# A minibinder for an Actinomycetes carrier domain-containing protein

## The starting design

The starting design is a 64-residue minibinder that sits against a largely helical surface of a carrier domain-containing protein from Actinomycetes.

Target sequence: MNKRDTVKAALLEIVNEVAGPVEHLDEDQLLVDQLGLESLHLARLVAVLEMELDTDPFSDTLPITSVRTVGDLLQAYDPVVLPRLGAGEPS

Starting binder sequence: SAVYEAHRFLAELFRRGGLSDEELDNYPFEAVAPELARRFGLKSRSALQLVFDRAIEEIKRENQ

Structure prediction before any mutation:
């Protein structure tokens, strides 16, 4: 399973515990305001993903507070999609 | 899960210590982080920081 699928699976498992059954995650969904996650849910997620992926993107330069959506989380673990922040998304 | 166990352990430690809000605000993360990591198998510094911050805020809320 690739990094993106690993992150989605771990997140989905936690979301299902918190918000009830969800089949899919939309990248635009807000982790806190829409999915109901709290700081300990995020702590669990980051801990699980460090064990599975051997990485913690939030330990140094990327503040965890910059992660608001499912897409932001995927961006943190798979930075190839980072440029989605700009207005120049057409190309 | 190890994160919830670490949180419970740390919150209880702070609660038993009877720490004031000022003592909690000044409590060093590094004083407990290595023990939490060792005791609960948590490798992620970010996860440890979130657990620590949540425990501080929980005890401060209880002190109100």
């Amino acid at each position: 399973m690739n990094k993106r699928d690993t992150v989605k699976a771990a997140l989905l498992e936690i979301v299902n515990e918190v918000a009830g059954p969800v089949e899919h995650l939309d990248e635009d969904q807000l982790l806190v305001d829409q999915l109901g996650l709290e700081s300990l849910h995020l702590a669990r997620l980051v801990a699980v993903l460090e064990m599975e992926l051997d990485t913690d993107p939030f330990s140094d330069t990327l503040p965890i507070t910059s992660v608001r959506t499912v897409g932001d989380l995927l961006q943190a673990y798979d930075p190839v999609v980072l440029p989605r922040l700009g207005a120049g998304e057409p190309s | 899960s190890a994160v919830y166990e670490a949180h419970r352990f740390l919150a209880e430690l702070f609660r038993r210590g009877g720490l004031s809000d000022e003592e909690l605000d000044n409590y060093p993360f590094e004083a407990v982080a290595p023990e939490l990591a060792r005791r609960f198998g948590l490798k992620s510094r970010s996860a440890l920081q979130l657990v620590f911050d949540r425990a501080i805020e929980e005890i401060k809320r209880e002190n109100q």

Binder helix 1 lays Val3, Tyr4 and His7 over a patch formed by target Leu40, Ala43 and Arg44. Binder helix 4 runs from Ser46, beside target Asp56 and Phe58, through Ala47 and Leu50 to Arg54, beside target Glu38 and Leu40. The loop leading into that helix brings binder Lys43 and Ser44 against target Glu50.

All structures and outcomes here come from computational prediction, not from measurement. Each step alters the baseline, meaning the best design so far, and is compared with it. Substitutions always refer to the binder.

## Helices 1 and 4 around target Leu40 and Ala43

In this binder, R54F is predicted to reduce binding. Binder Arg54, on helix 4, forms a salt bridge with target Glu38 and leans on target Leu40. Phenylalanine offers a nonpolar surface but no charge, and the variant cannot be placed reliably on the target. Losing the charge pair may be the cause, as may the fit of a rigid ring. Arg54 stays.

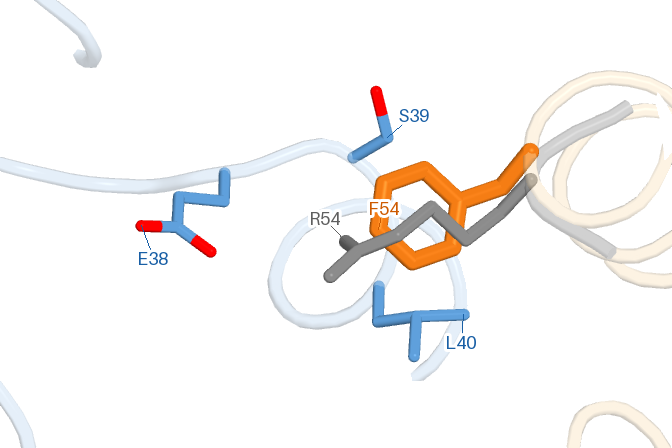
R54F near target Glu38, Ser39 and Leu40, with the old side chain in gray, the new one in orange and target residues in blue. In every panel, a dashed line is a polar contact in that particular model; some don't hold up in repeat predictions, and the text doesn't count them.

The pair under evaluation next is V3M and H7L, and the result is a looser predicted binder than the baseline. On helix 1, Val3 rests against target Ala43 and Arg44, and His7 against target Leu40. The variant's position is uncertain, and this step cannot separate the effect of the longer methionine from the loss of the histidine ring. Neither substitution is kept.

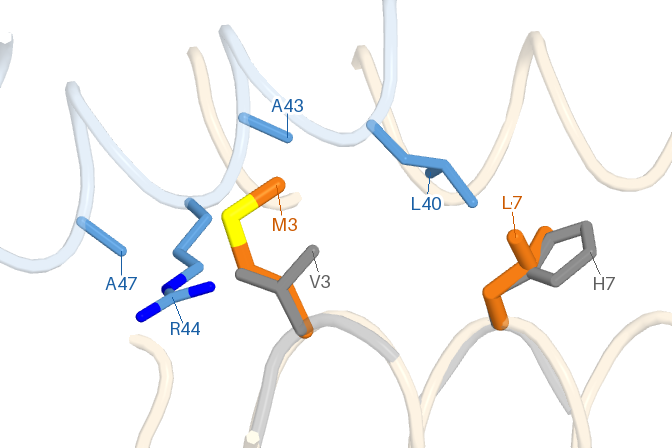
V3M and H7L, overlaid on the baseline pose, with target Leu40, Ala43, Arg44 and Ala47.

Adding V51Q is expected to make binding weaker. Binder Val51, on helix 4, only grazes target Leu40 and Ala43, and the glutamine variant yields no dependable complex. Both target residues are nonpolar, so a polar amide may give up water here without finding a hydrogen-bond partner. The baseline is unchanged.

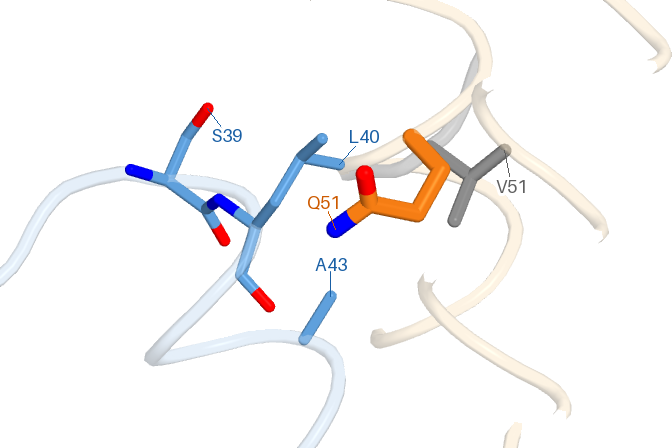
V51Q, overlaid on the baseline pose, with target Ser39, Leu40 and Ala43.

The V3W variant, built from the baseline, is modelled as the weaker binder. Valine's compact side chain fits against target Ala43 and Arg44, whereas tryptophan leaves the binding arrangement unresolved. The indole ring is probably too large for this spot on helix 1, and Val3 stays.

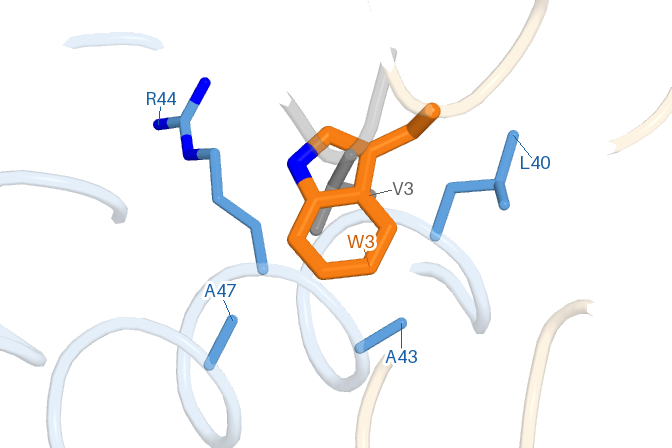
V3W beside target Leu40, Ala43, Arg44 and Ala47.

As I read the prediction, L50V is a loss for binding. Binder Leu50 reaches from helix 4 to target Leu42 and Ala43. Valine is also hydrophobic but one carbon shorter, so it may fall short of that surface, though there is no trustworthy structure to confirm this. Leucine is retained.

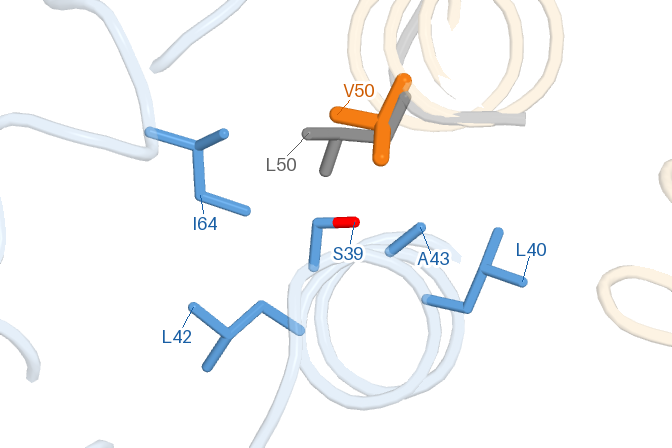
L50V with target Ser39, Leu40, Leu42, Ala43 and Ile64.

For the A47L variant, the computed verdict is detrimental. Binder Ala47, on helix 4, faces target Ala43 and Ala47, and such small side chains let helices approach closely. With leucine, no clear docking emerges, plausibly because its bulk holds the helices apart. The binder keeps its alanine.

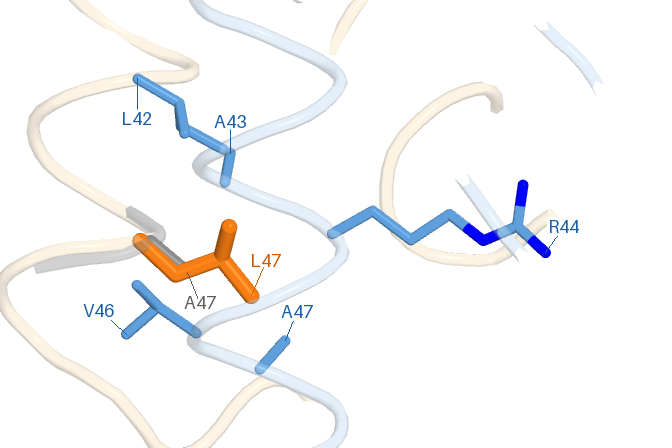
A47L, overlaid on the baseline pose, with target Leu42, Ala43, Val46 and Ala47.

## Helix 4 and the loop before it

In this binder, S46T boosts predicted binding. Binder Ser46 hydrogen-bonds to target Asp56 through both backbone and side chain, lies against target Phe58, and bonds to the backbone of target Phe58 and Ser59. Threonine keeps the Asp56 bonds and the Phe58 packing, loses the bonds to the target backbone, and gains contact with target Val46. Its extra methyl group seems to repay that loss through nonpolar packing. S46T enters the baseline.

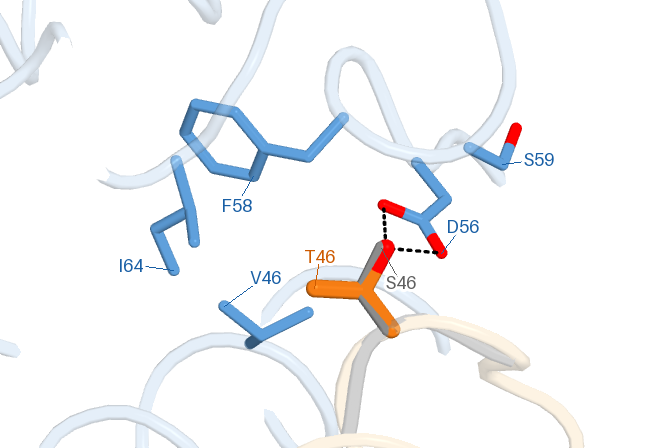
S46T among target Val46, Asp56, Phe58, Ser59 and Ile64.

This step evaluates V51L, and the result is a tighter predicted binder than the baseline. Leucine, like valine, only brushes target Leu40 and Ala43, so the contacts do not explain the gain. Together with the glutamine result, it suggests that this edge of the interface prefers a hydrophobic residue, and leucine's greater tendency to form helices may also steady helix 4. V51L is carried forward.

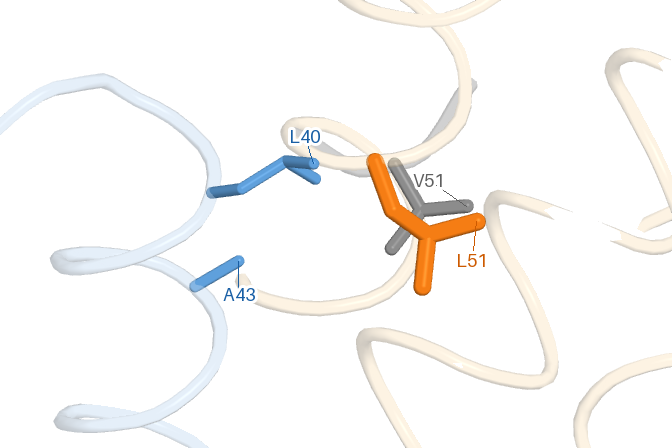
V51L next to target Leu40 and Ala43.

Adding K43L is expected to make binding much weaker. In the current baseline, binder Lys43 sits in the loop and makes only glancing contact with target Glu50, Met51 and Asp54. The leucine variant has no well-defined position on the target. With acidic side chains nearby, the positive charge may matter even without close contact. The substitution is dropped.

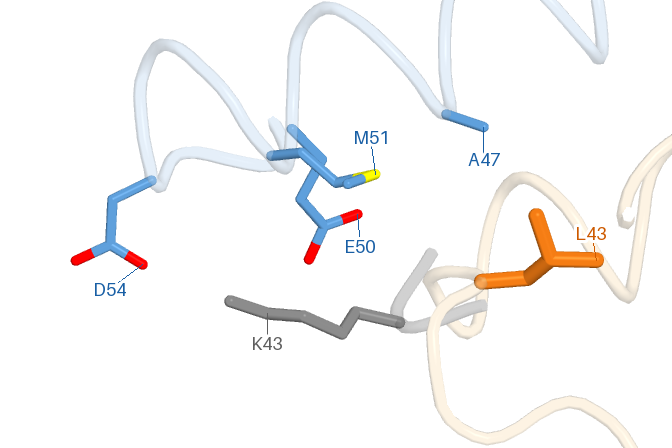
K43L with target Ala47, Glu50, Met51 and Asp54.

The variant with T46R and L50Y, built from the baseline, is by far the weaker binder in the prediction. Binder Thr46 bonds to target Asp56 and nestles against target Val46 and Phe58, while binder Leu50 here meets target Leu42, Ala43 and Ile64. Both replacements are larger and more polar, and the complex becomes uncertain. Either could crowd helix 4 away from the target, but their effects cannot be separated. Neither is kept.

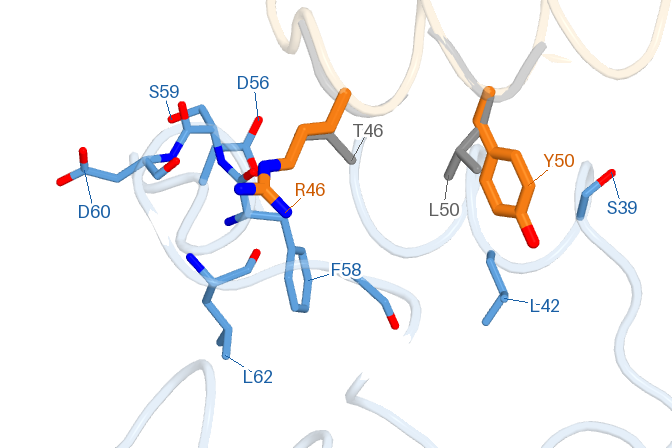
T46R and L50Y, overlaid on the baseline pose, with target residues including Leu42, Asp56, Phe58 and Ile64.

By my reading of the model, K43R is a gain for binding. Where lysine merely skims the target, arginine forms a salt bridge with target Asp54, hydrogen-bonds to the backbone of target Glu50 and lies along target Met51. It keeps the charge that leucine lacks, and its longer reach and broad guanidinium group probably make these direct contacts possible. K43R joins the baseline.

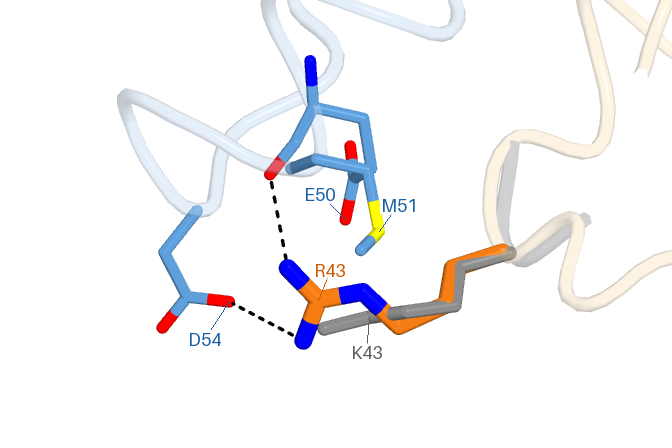
K43R with target Glu50, Met51 and Asp54.

## Helix 1, the loop and helix 4 along the target helix

For the variant with Y4R and L50I, the computed verdict is strongly detrimental. Binder Tyr4 covers target Leu40 and Arg44, while arginine in its place holds no lasting contact, perhaps because target Arg44 repels it. At binder position 50, isoleucine keeps target Ala43 but trades target Leu42 for the polar Ser39. Both sites lose nonpolar contacts, so neither substitution alone can take the blame. The baseline stands.

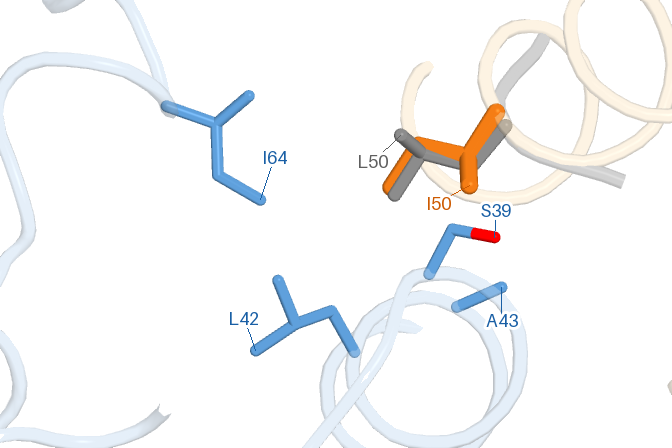
L50I with target Ser39, Leu42, Ala43 and Ile64.

In this binder, V3I leaves predicted binding about the same. Isoleucine preserves valine's contacts with target Ala43 and Arg44 and extends to target Ala47, to no evident benefit. The site appears to tolerate a slightly larger branched side chain, though not one the size of tryptophan. Val3 remains in the baseline.

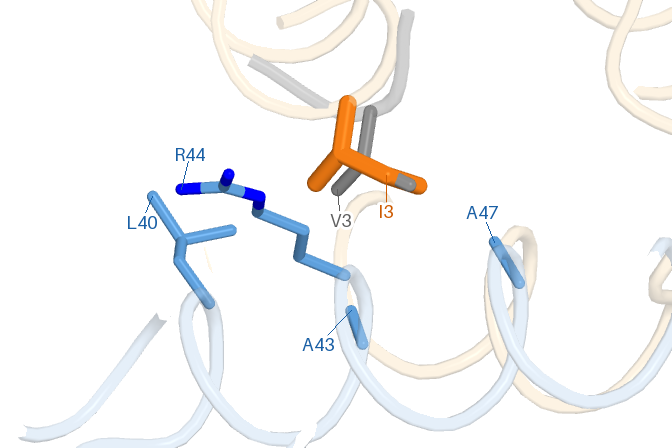
V3I beside target Leu40, Ala43, Arg44 and Ala47.

G17R and L42I are evaluated together, and the result is a tighter predicted binder than the baseline. Binder position 17, on helix 1, has no persistent target contact as glycine or arginine. Binder position 42, in the loop, only grazes target Ala47 as leucine or isoleucine. Nearby, binder Ser44 regains a contact with target Val46 that is also seen in the starting design. The benefit may be indirect, through a steadier helix without glycine or a subtly shifted loop, and cannot be assigned to either substitution. Both are carried forward.

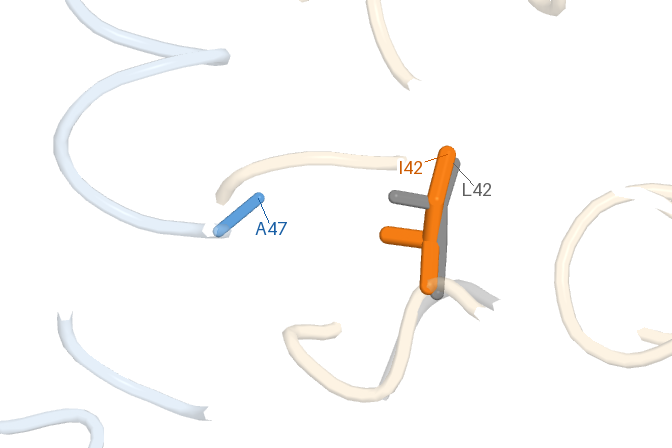
L42I near target Ala47.

Adding S44L is expected to weaken binding greatly. Binder Ser44, in the loop, tucks against target Val46 and Glu50 and hydrogen-bonds to target Asp56. A leucine side chain cannot make that bond and needs more room, either of which could explain why the variant finds no convincing placement. Serine stays.

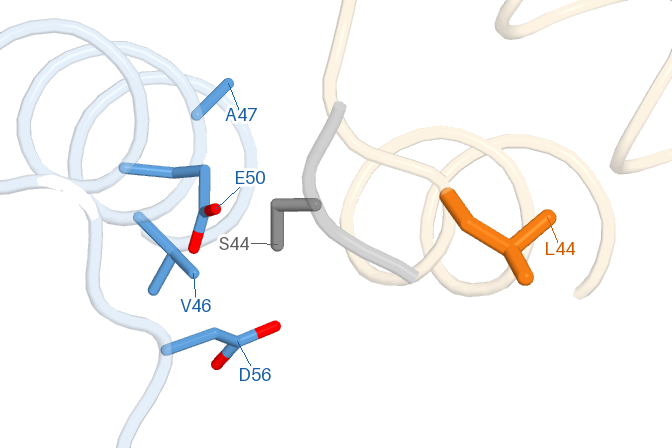
S44L, overlaid on the baseline pose, with target Val46, Ala47, Glu50 and Asp56.

Built from the baseline, the variant with Y4Q and A47Y is modelled as a much weaker binder. Binder Tyr4 lies over target Leu40 and Arg44, here also hydrogen-bonding to the arginine, and binder Ala47 fits against target Ala43 and Ala47. The variant's own contacts are too uncertain to describe. Crowding at position 47 would agree with the A47L result, but losing the ring at position 4 may also contribute. Neither substitution is kept.

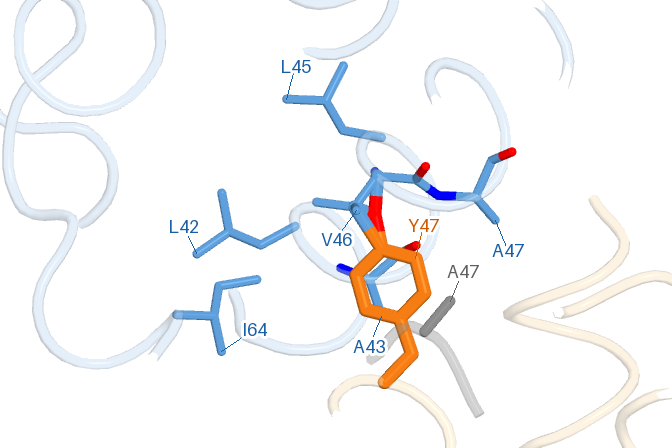
A47Y with target Leu42, Ala43, Leu45, Val46, Ala47 and Ile64.

## The whole interface

The highest-ranked design in the series carries G17R, L42I, K43R, S46T and V51L. Its predicted binding is far better than that of the start, and its interface is modelled with confidence.

Final binder sequence: SAVYEAHRFLAELFRRRGLSDEELDNYPFEAVAPELARRFGIRSRTALQLLFDRAIEEIKRENQ

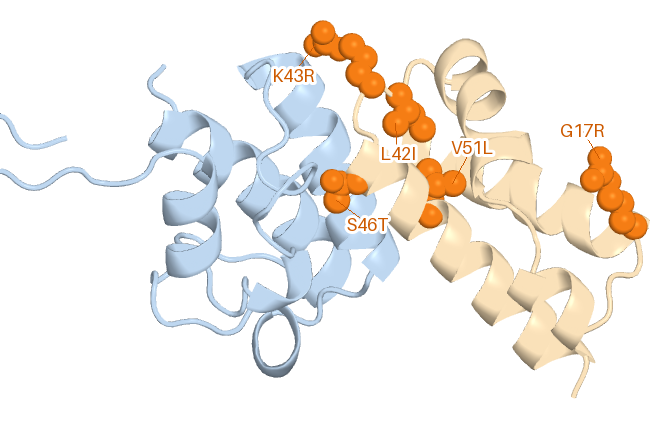
The final complex, with the target in pale blue, the binder in pale orange and the side chains that differ from the start as orange spheres.

The predictions favor a close nonpolar fit around target Leu40, Leu42 and Ala43. On binder helix 4, that means a small alanine at position 47, leucine at 50 and a hydrophobic residue at 51, where leucine is the best of those tried. On helix 1, valine or isoleucine suits position 3, alongside Tyr4 and His7, whose individual contributions are not isolated. Arginine is preferred to phenylalanine at 54, although in the final complex it contacts target Leu40 without the initial salt bridge.

Toward target Glu50, Asp54 and Asp56, the predictions favor positive charge and compact hydrogen-bond donors: arginine at binder position 43, serine at 44 and threonine at 46. Binder Arg17 and Ile42 are favored as a pair, despite little direct contact. The predictions argue against bulky side chains at 3 and 47, a shortened one at 50, a polar amide at 51, and leucine in place of the polar loop residues at 43 and 44.